Designing a minibinder against a bacterial ribosomal protein acetyltransferase

Our target is the bacterial [ribosomal protein bS18]-alanine N-acetyltransferase, or possibly one domain of it. The site we are looking at is mostly helical, with hydrophobic side chains among charged and polar ones.

Here is the target: MKIEICKMQIKDLQKVLDIEKELFSEPWSAKMFVEKIINHESYVLQKSDEQEIIGYICGWKINDEFEITNLGIRKQFQRQGFGKILVEHLIKKVKNENCKIFFLEVRENNFAAQKLYEKLGFKVIGIREEYYNNPKENAVVMRLRLTENDSIYD

And here is our starting binder, 67 residues long: QSPREIAEKNKKRIEETLDKLFKEFEPTEEELKEIAKRLSEEFKGVEFEEQYEIGKKIAEKYEKERQ

Predicted structure:
Amino acid sequence: MKIEICKMQIKDLQKVLDIEKELFSEPWSAKMFVEKIINHESYVLQKSDEQEIIGYICGWKINDEFEITNLGIRKQFQRQGFGKILVEHLIKKVKNENCKIFFLEVRENNFAAQKLYEKLGFKVIGIREEYYNNPKENAVVMRLRLTENDSIYD
Amino acid sequence: QSPREIAEKNKKRIEETLDKLFKEFEPTEEELKEIAKRLSEEFKGVEFEEQYEIGKKIAEKYEKERQ
């Protein structure tokens, strides 16, 4: 299976929205993804031959920091390292734009995502109480601070 | 496939894409133009002006349905 990462395009949007609705109880709207496509960072991971979308990642720069806002991997492709591939790609692309701090929020009970981010060097820096709904749940705020010795992102 | 066949196929794909998209949200004028620009880069054979007009027509369709 050959895979590739591409900038998210308008033509990808319906498939991305389908995945988003499958994965999250509070899915982003089409308008929110369009804004990331037009103005910020958004990528898809897809099979090269079939152009089937495996997953996607979005984020944006806030001053000298970068927030990862979305990471979605289609259920049948989960736990195969694809989330790591997307996050590493985004960080590598963005670090050359004078951003060395990355942050995100994740549901407190989403232990799989937290473990993924910890393996990538993110650390918990705080909790936002009752940040999520359906169900109501705290968010864990995680931050990655790149150093000159983080060769996995070179 | 001939250039004409490719353009006609891509026009249908653009119409389907925009139909699903604008059912979900009402675009601003700026969004219509930017989406048309990107679709002209994503699909061969349909120029910016035609994509903009397609998008405008579809957006107006859904605006009326919401009333």

The site includes target I10, L13, V34, I37 and I38, along with Q9, K11, Q14, K31 and E35. The binder meets it with its first two helices and the loops that follow them. Every structure and outcome here is a prediction, with no affinity measurement behind it. A script picks the replacements, making each variant from the best design so far, which we'll call the current lead.

1. We begin with E31Q in helix 2, where the glutamate forms a salt bridge with target K31. Taken on its own, this replacement is predicted to disfavor binding. The glutamine only grazes target E35 and I38, so it probably gives up the charge pair for little in return.

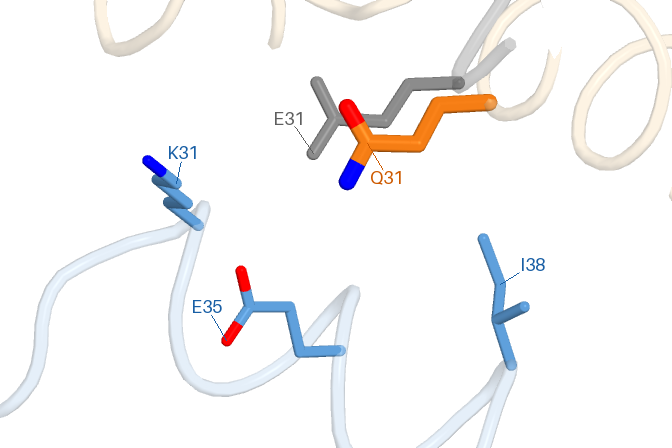
E31Q is shown with target K31, E35 and I38, with the old side chain gray, the new one orange and the target's residues blue. Here and below, any dashes link polar atoms that lie close in one sampled model; some don't hold up in repeat predictions, and the text doesn't count them.

2. Next come T17I, E34Q and A59V. Binder T17 rests on target I10 and binder E34 on target I38, while A59 has no steady contact. In the model, the trio likely makes a tighter binder, and it becomes the current lead. The new isoleucine lies against target K11, the glutamine keeps target I38, and binder I35 gains target V34, though contacts with target L13 and I37 drop away. Added hydrophobic surface may help, but we can't credit any one replacement.

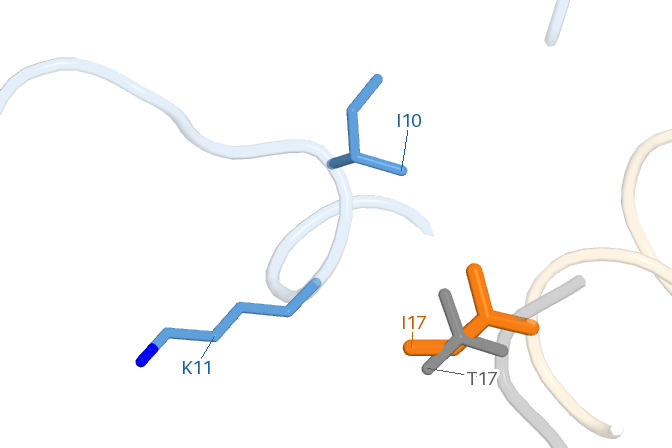
T17I is shown beside target I10 and K11.

3. R38N changes an arginine that touches target I10 and hydrogen-bonds to the backbone of target I37 and I38. With it, the binder is expected to hold the target less firmly, so we keep arginine. Asparagine retains only the I10 contact, presumably because it is too short to reach that backbone.

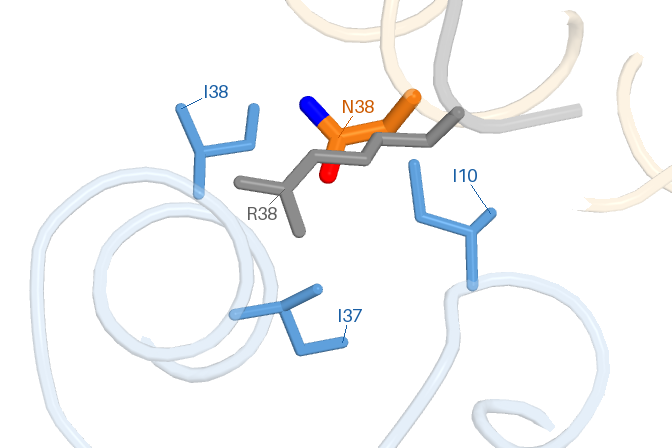
R38N is shown with target I10, I37 and I38.

4. Now take E31R, R38Q, L39V and E42L. Binder E31 pairs with target K31, and the other three touch target I10. R38 also has its backbone bonds, and E42 bonds to the backbone of target I10 and K11. In silico, affinity declines sharply relative to the current lead. No reliable binding arrangement emerges, but leucine's side chain cannot hydrogen-bond, which may be part of the trouble.

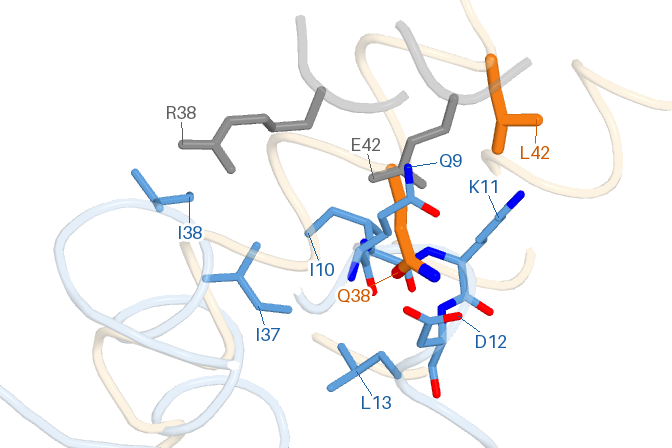
E42L and R38Q are laid onto the earlier design's pose, near target Q9, I10, K11, I37 and I38.

5. K20R, L21I and E31K alter residues that respectively graze target Q14, touch target V34 and pair with target K31. In predicted binding, this variant is far inferior to the current lead. Yet it gains contacts, including a hydrogen bond to target Q14, packing on target L13 and a salt bridge with target E35. The new arginine sits near target K21, so repulsion may contribute, but the contacts don't readily explain so large a loss.

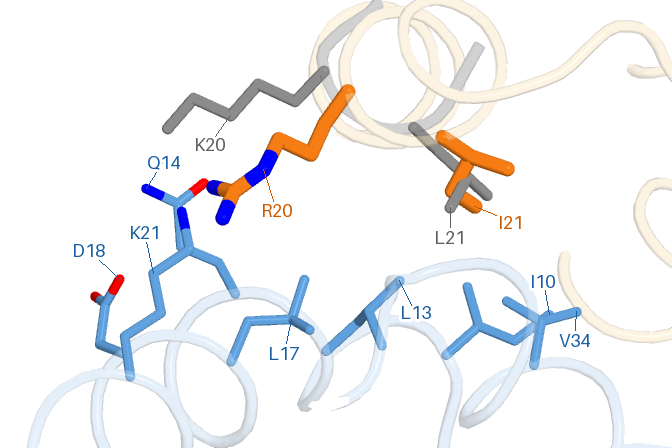
L21I and K20R are shown with target residues including L13, Q14, K21 and V34.

6. E31D, R38H and F43H change the partner of target K31, the backbone-binding arginine, and a loop phenylalanine lying against target K11. Together they appear, computationally, to disfavor binding strongly. The model can't place the binder with confidence, perhaps because the shorter side chains at 31 and 38 fall short of their partners.

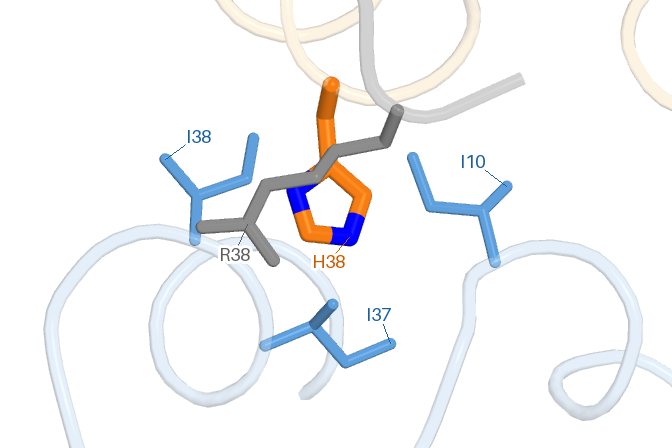
R38H is shown with target I10, I37 and I38.

7. E31F, alone, puts an aromatic ring where the glutamate pairs with target K31. This likely makes a much looser binder than the current lead, according to the prediction. There is no trustworthy pose to inspect, but in this background the ring apparently fails to make up for the salt bridge.

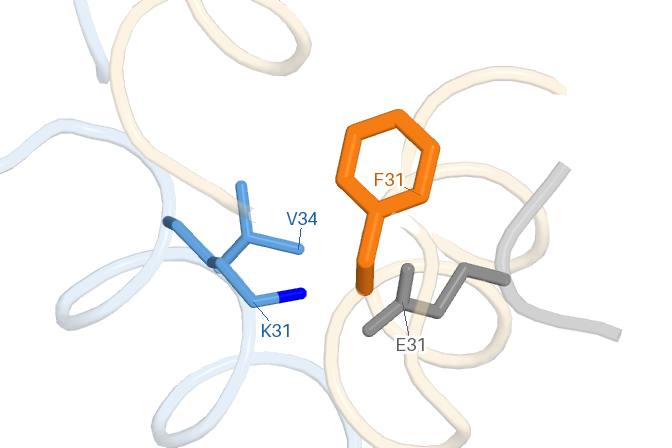
E31F is laid onto the earlier design's pose, beside target K31 and V34.

8. Q51T takes us to helix 3, where the glutamine has no steady contact with the target. With it, the modelled binder holds the target more firmly, and we have a new current lead. Threonine makes no steady contact either, so the contacts don't explain the gain.

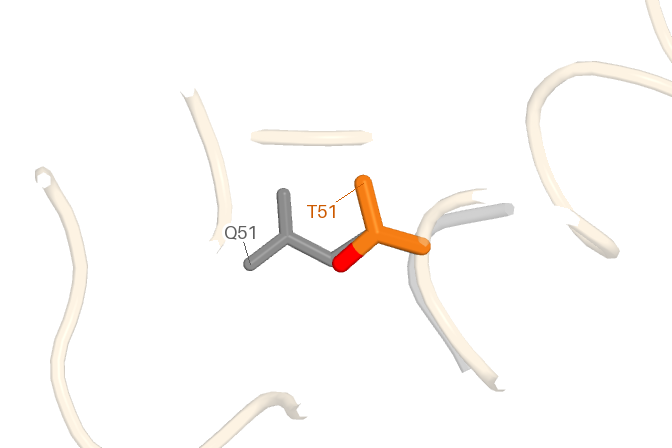
Q51T is shown with no target residue near enough to draw.

9. Consider I17V, L21Q, R38F and E42P. Binder I17 and L21 touch target K11 and V34, while R38 and E42 bond to the target's backbone. Computed affinity falls steeply, and the pose is uncertain. Neither phenylalanine nor proline can supply those hydrogen bonds, and proline may also distort helix 2.

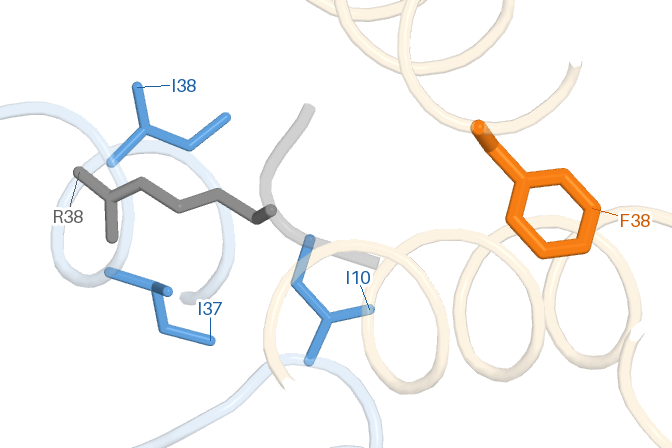
R38F is laid onto the earlier design's pose, near target I10, I37 and I38.

10. Now we have R13K, E31F, K44P and E60K. In the current lead, E31 only brushes target K31, and the other three have no steady contact. For binding, this variant is predicted to be superior, and all four replacements carry forward. F31 settles against target V34, E35 and I38, while the others still make no steady contact. Remember that E31F alone fared badly in variant 7. The ring may pay off now because the salt bridge had already faded, or because Q51T or the accompanying replacements help seat it. We can't separate these possibilities.

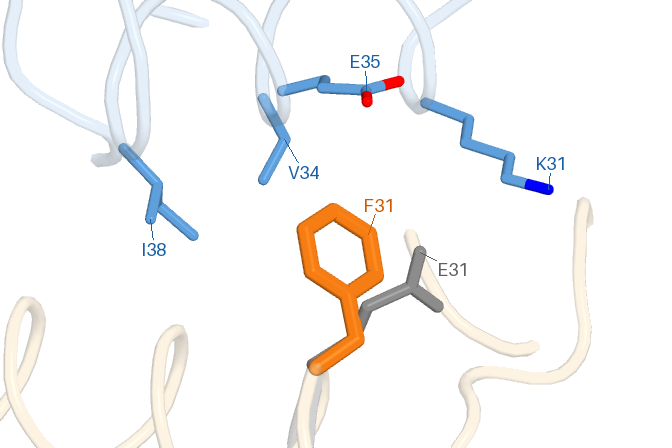
E31F is shown with target K31, V34, E35 and I38.

11. F25Y adds a hydroxyl to a loop ring that rests on target K31. Taken on its own, it is predicted to disfavor binding heavily, so phenylalanine stays. Tyrosine keeps the contact, and binder L21 even gains target A30. The hydroxyl may be poorly accommodated, but the contacts offer no explanation.

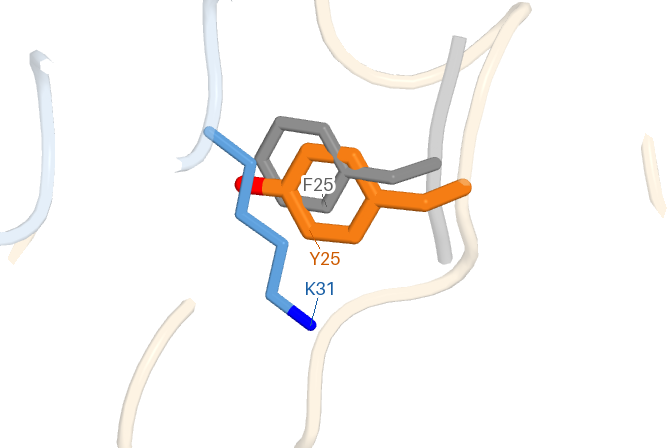
F25Y is shown against target K31.

12. K20Y replaces a helix 1 lysine that just reaches target Q14. The modelled binder is neither appreciably tighter nor looser, so the current lead stands. Tyrosine lies against target Q14 and L17, which suggests that extra packing here adds little.

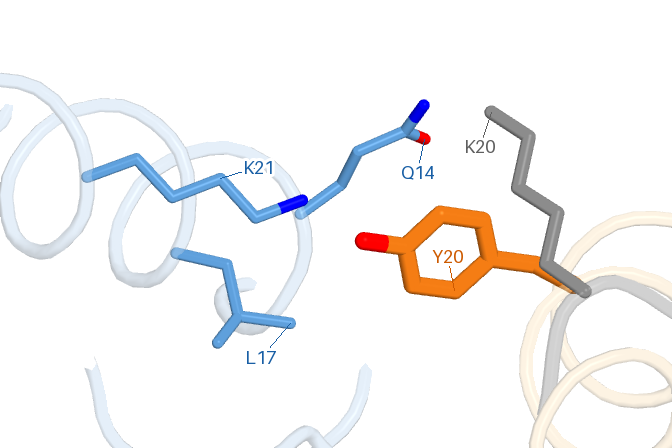
K20Y is shown with target Q14, L17 and K21.

13. Next are F25E, F31L, E42I and F43R. Binder F25 touches target K31, F31 covers the patch around target V34, and E42 and F43 both engage target K11. With these replacements, the binder is expected to hold on far less firmly. It finds no convincing pose, plausibly because three rings and the E42 hydrogen bonds go at once.

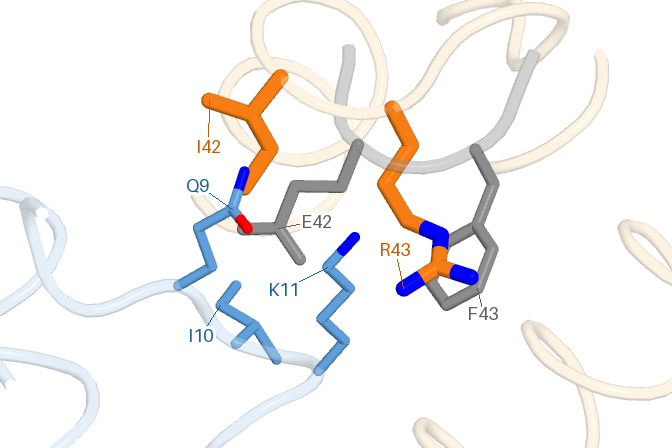
E42I and F43R are laid onto the earlier design's pose, near target Q9, I10 and K11.

14. I17K, F25L, F31E and Q34F change residues touching, in order, target K11, K31, the V34 patch and I38. In silico, affinity drops far below that of the current lead, with no dependable pose. A lysine beside target K11 could be repelled, and restoring glutamate at binder position 31 presumably sacrifices the ring's packing.

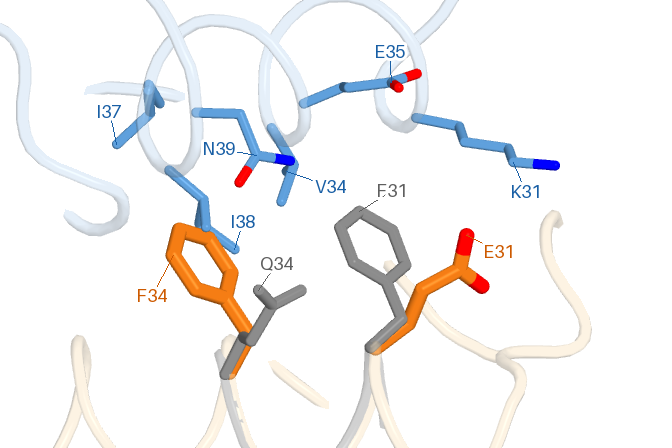
F31E and Q34F are laid onto the earlier design's pose, near target K31, V34, E35 and I38.

15. F25I, R38M and E42Q replace the ring on target K31, the arginine now bonded to the backbone of target I37, and the glutamate bonded at target I10 and K11. In predicted binding, the variant is greatly inferior. Its placement is unresolved, but methionine lacks arginine's hydrogen-bond donors, and neutral glutamine is probably a weaker partner for backbone NH groups.

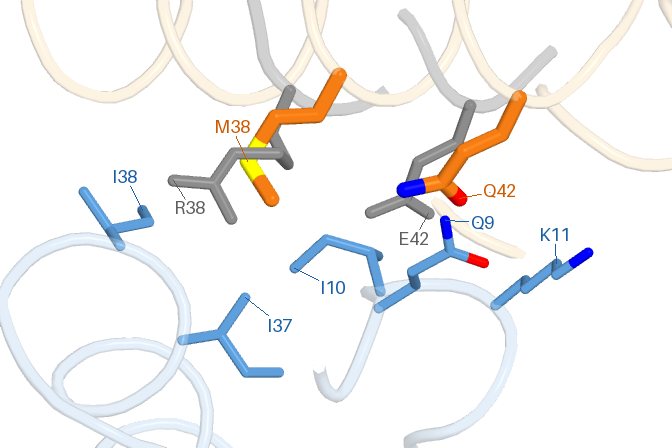
E42Q and R38M are shown with target Q9, I10, K11, I37 and I38.

16. K20A, R38E and L39V act on a light contact with target Q14, the bond to target I37 and packing on target I10. Together they appear strongly unfavorable to binding in the model, which settles on no clear pose. One possible cause is that glutamate offers negative charge where backbone carbonyls call for a donor.

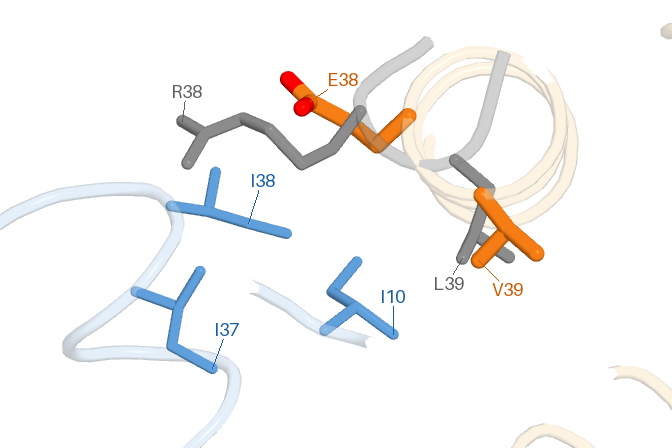
R38E and L39V are shown with target I10, I37 and I38.

17. Q34M, R38Q and E42Q change a residue resting on target I38 and both of the binder's backbone-binding side chains. The prediction is a much looser binder, without a reliable pose. Glutamine can hydrogen-bond, so charge and reach may matter as well, though Q34M could share the blame.

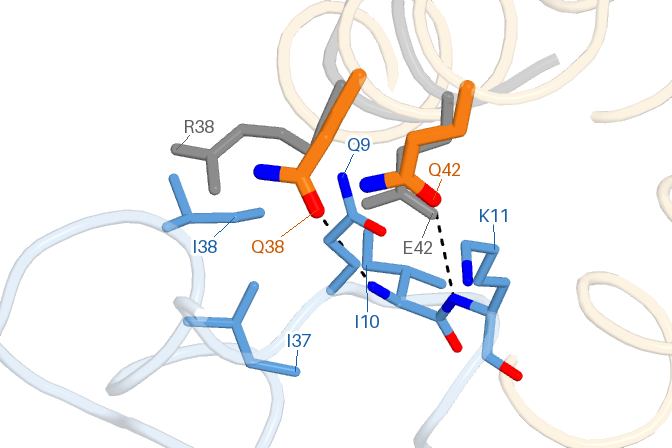
E42Q and R38Q are shown with target Q9, I10, K11, I37 and I38.

18. F31N, R38F and E42Y replace the ring on target V34, E35 and I38, along with the same two backbone partners. With them, the binder is computed to hold the target much less firmly, and the current lead stays. The pose is again uncertain. Asparagine likely covers less hydrophobic surface, and the two new rings probably can't reproduce the backbone bonds.

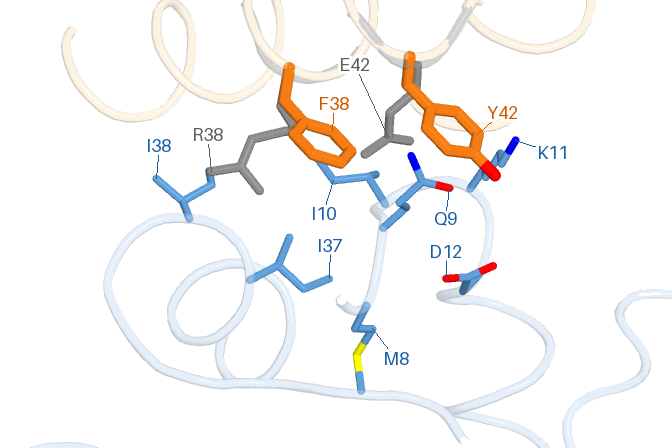
R38F and E42Y are laid onto the earlier design's pose, near target Q9, I10, K11, I37 and I38.

Our best design, then, is variant 10, carrying R13K, T17I, E31F, E34Q, K44P, Q51T, A59V and E60K. It is predicted to bind far better than the starting design, and its interface is modelled with confidence.

Here is its sequence: QSPREIAEKNKKKIEEILDKLFKEFEPTEEFLKQIAKRLSEEFPGVEFEETYEIGKKIVKKYEKERQ

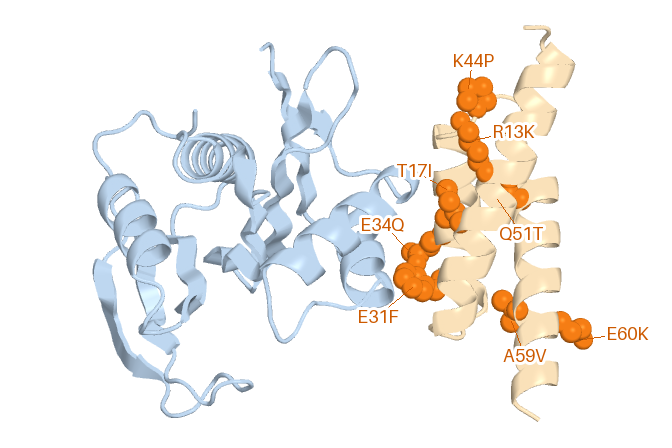
The whole final complex is shown with the target pale blue, the binder pale orange and the side chains that differ from the start as orange spheres.

So what does this target want? The predictions favor hydrophobic cover: binder L21 and I35 on target V34, L39 on target I10, and I17, F43 and F25 against target K11 and K31, presumably along the lysines' carbon chains. Binder Q34 adds packing on target I38. They also favor two charged side chains bonded to the target's backbone, a long arginine at binder position 38 and a glutamate at 42. Every variant changing either does worse, although only R38 is ever replaced alone.

Binder position 31 depends on context: glutamate is favored early, while the best design has phenylalanine on target V34, E35 and I38. Positions without contacts can matter too, as T51 shows. On these predictions, avoid tyrosine at binder position 25, avoid shortening R38, and be wary of replacing several interface residues at once.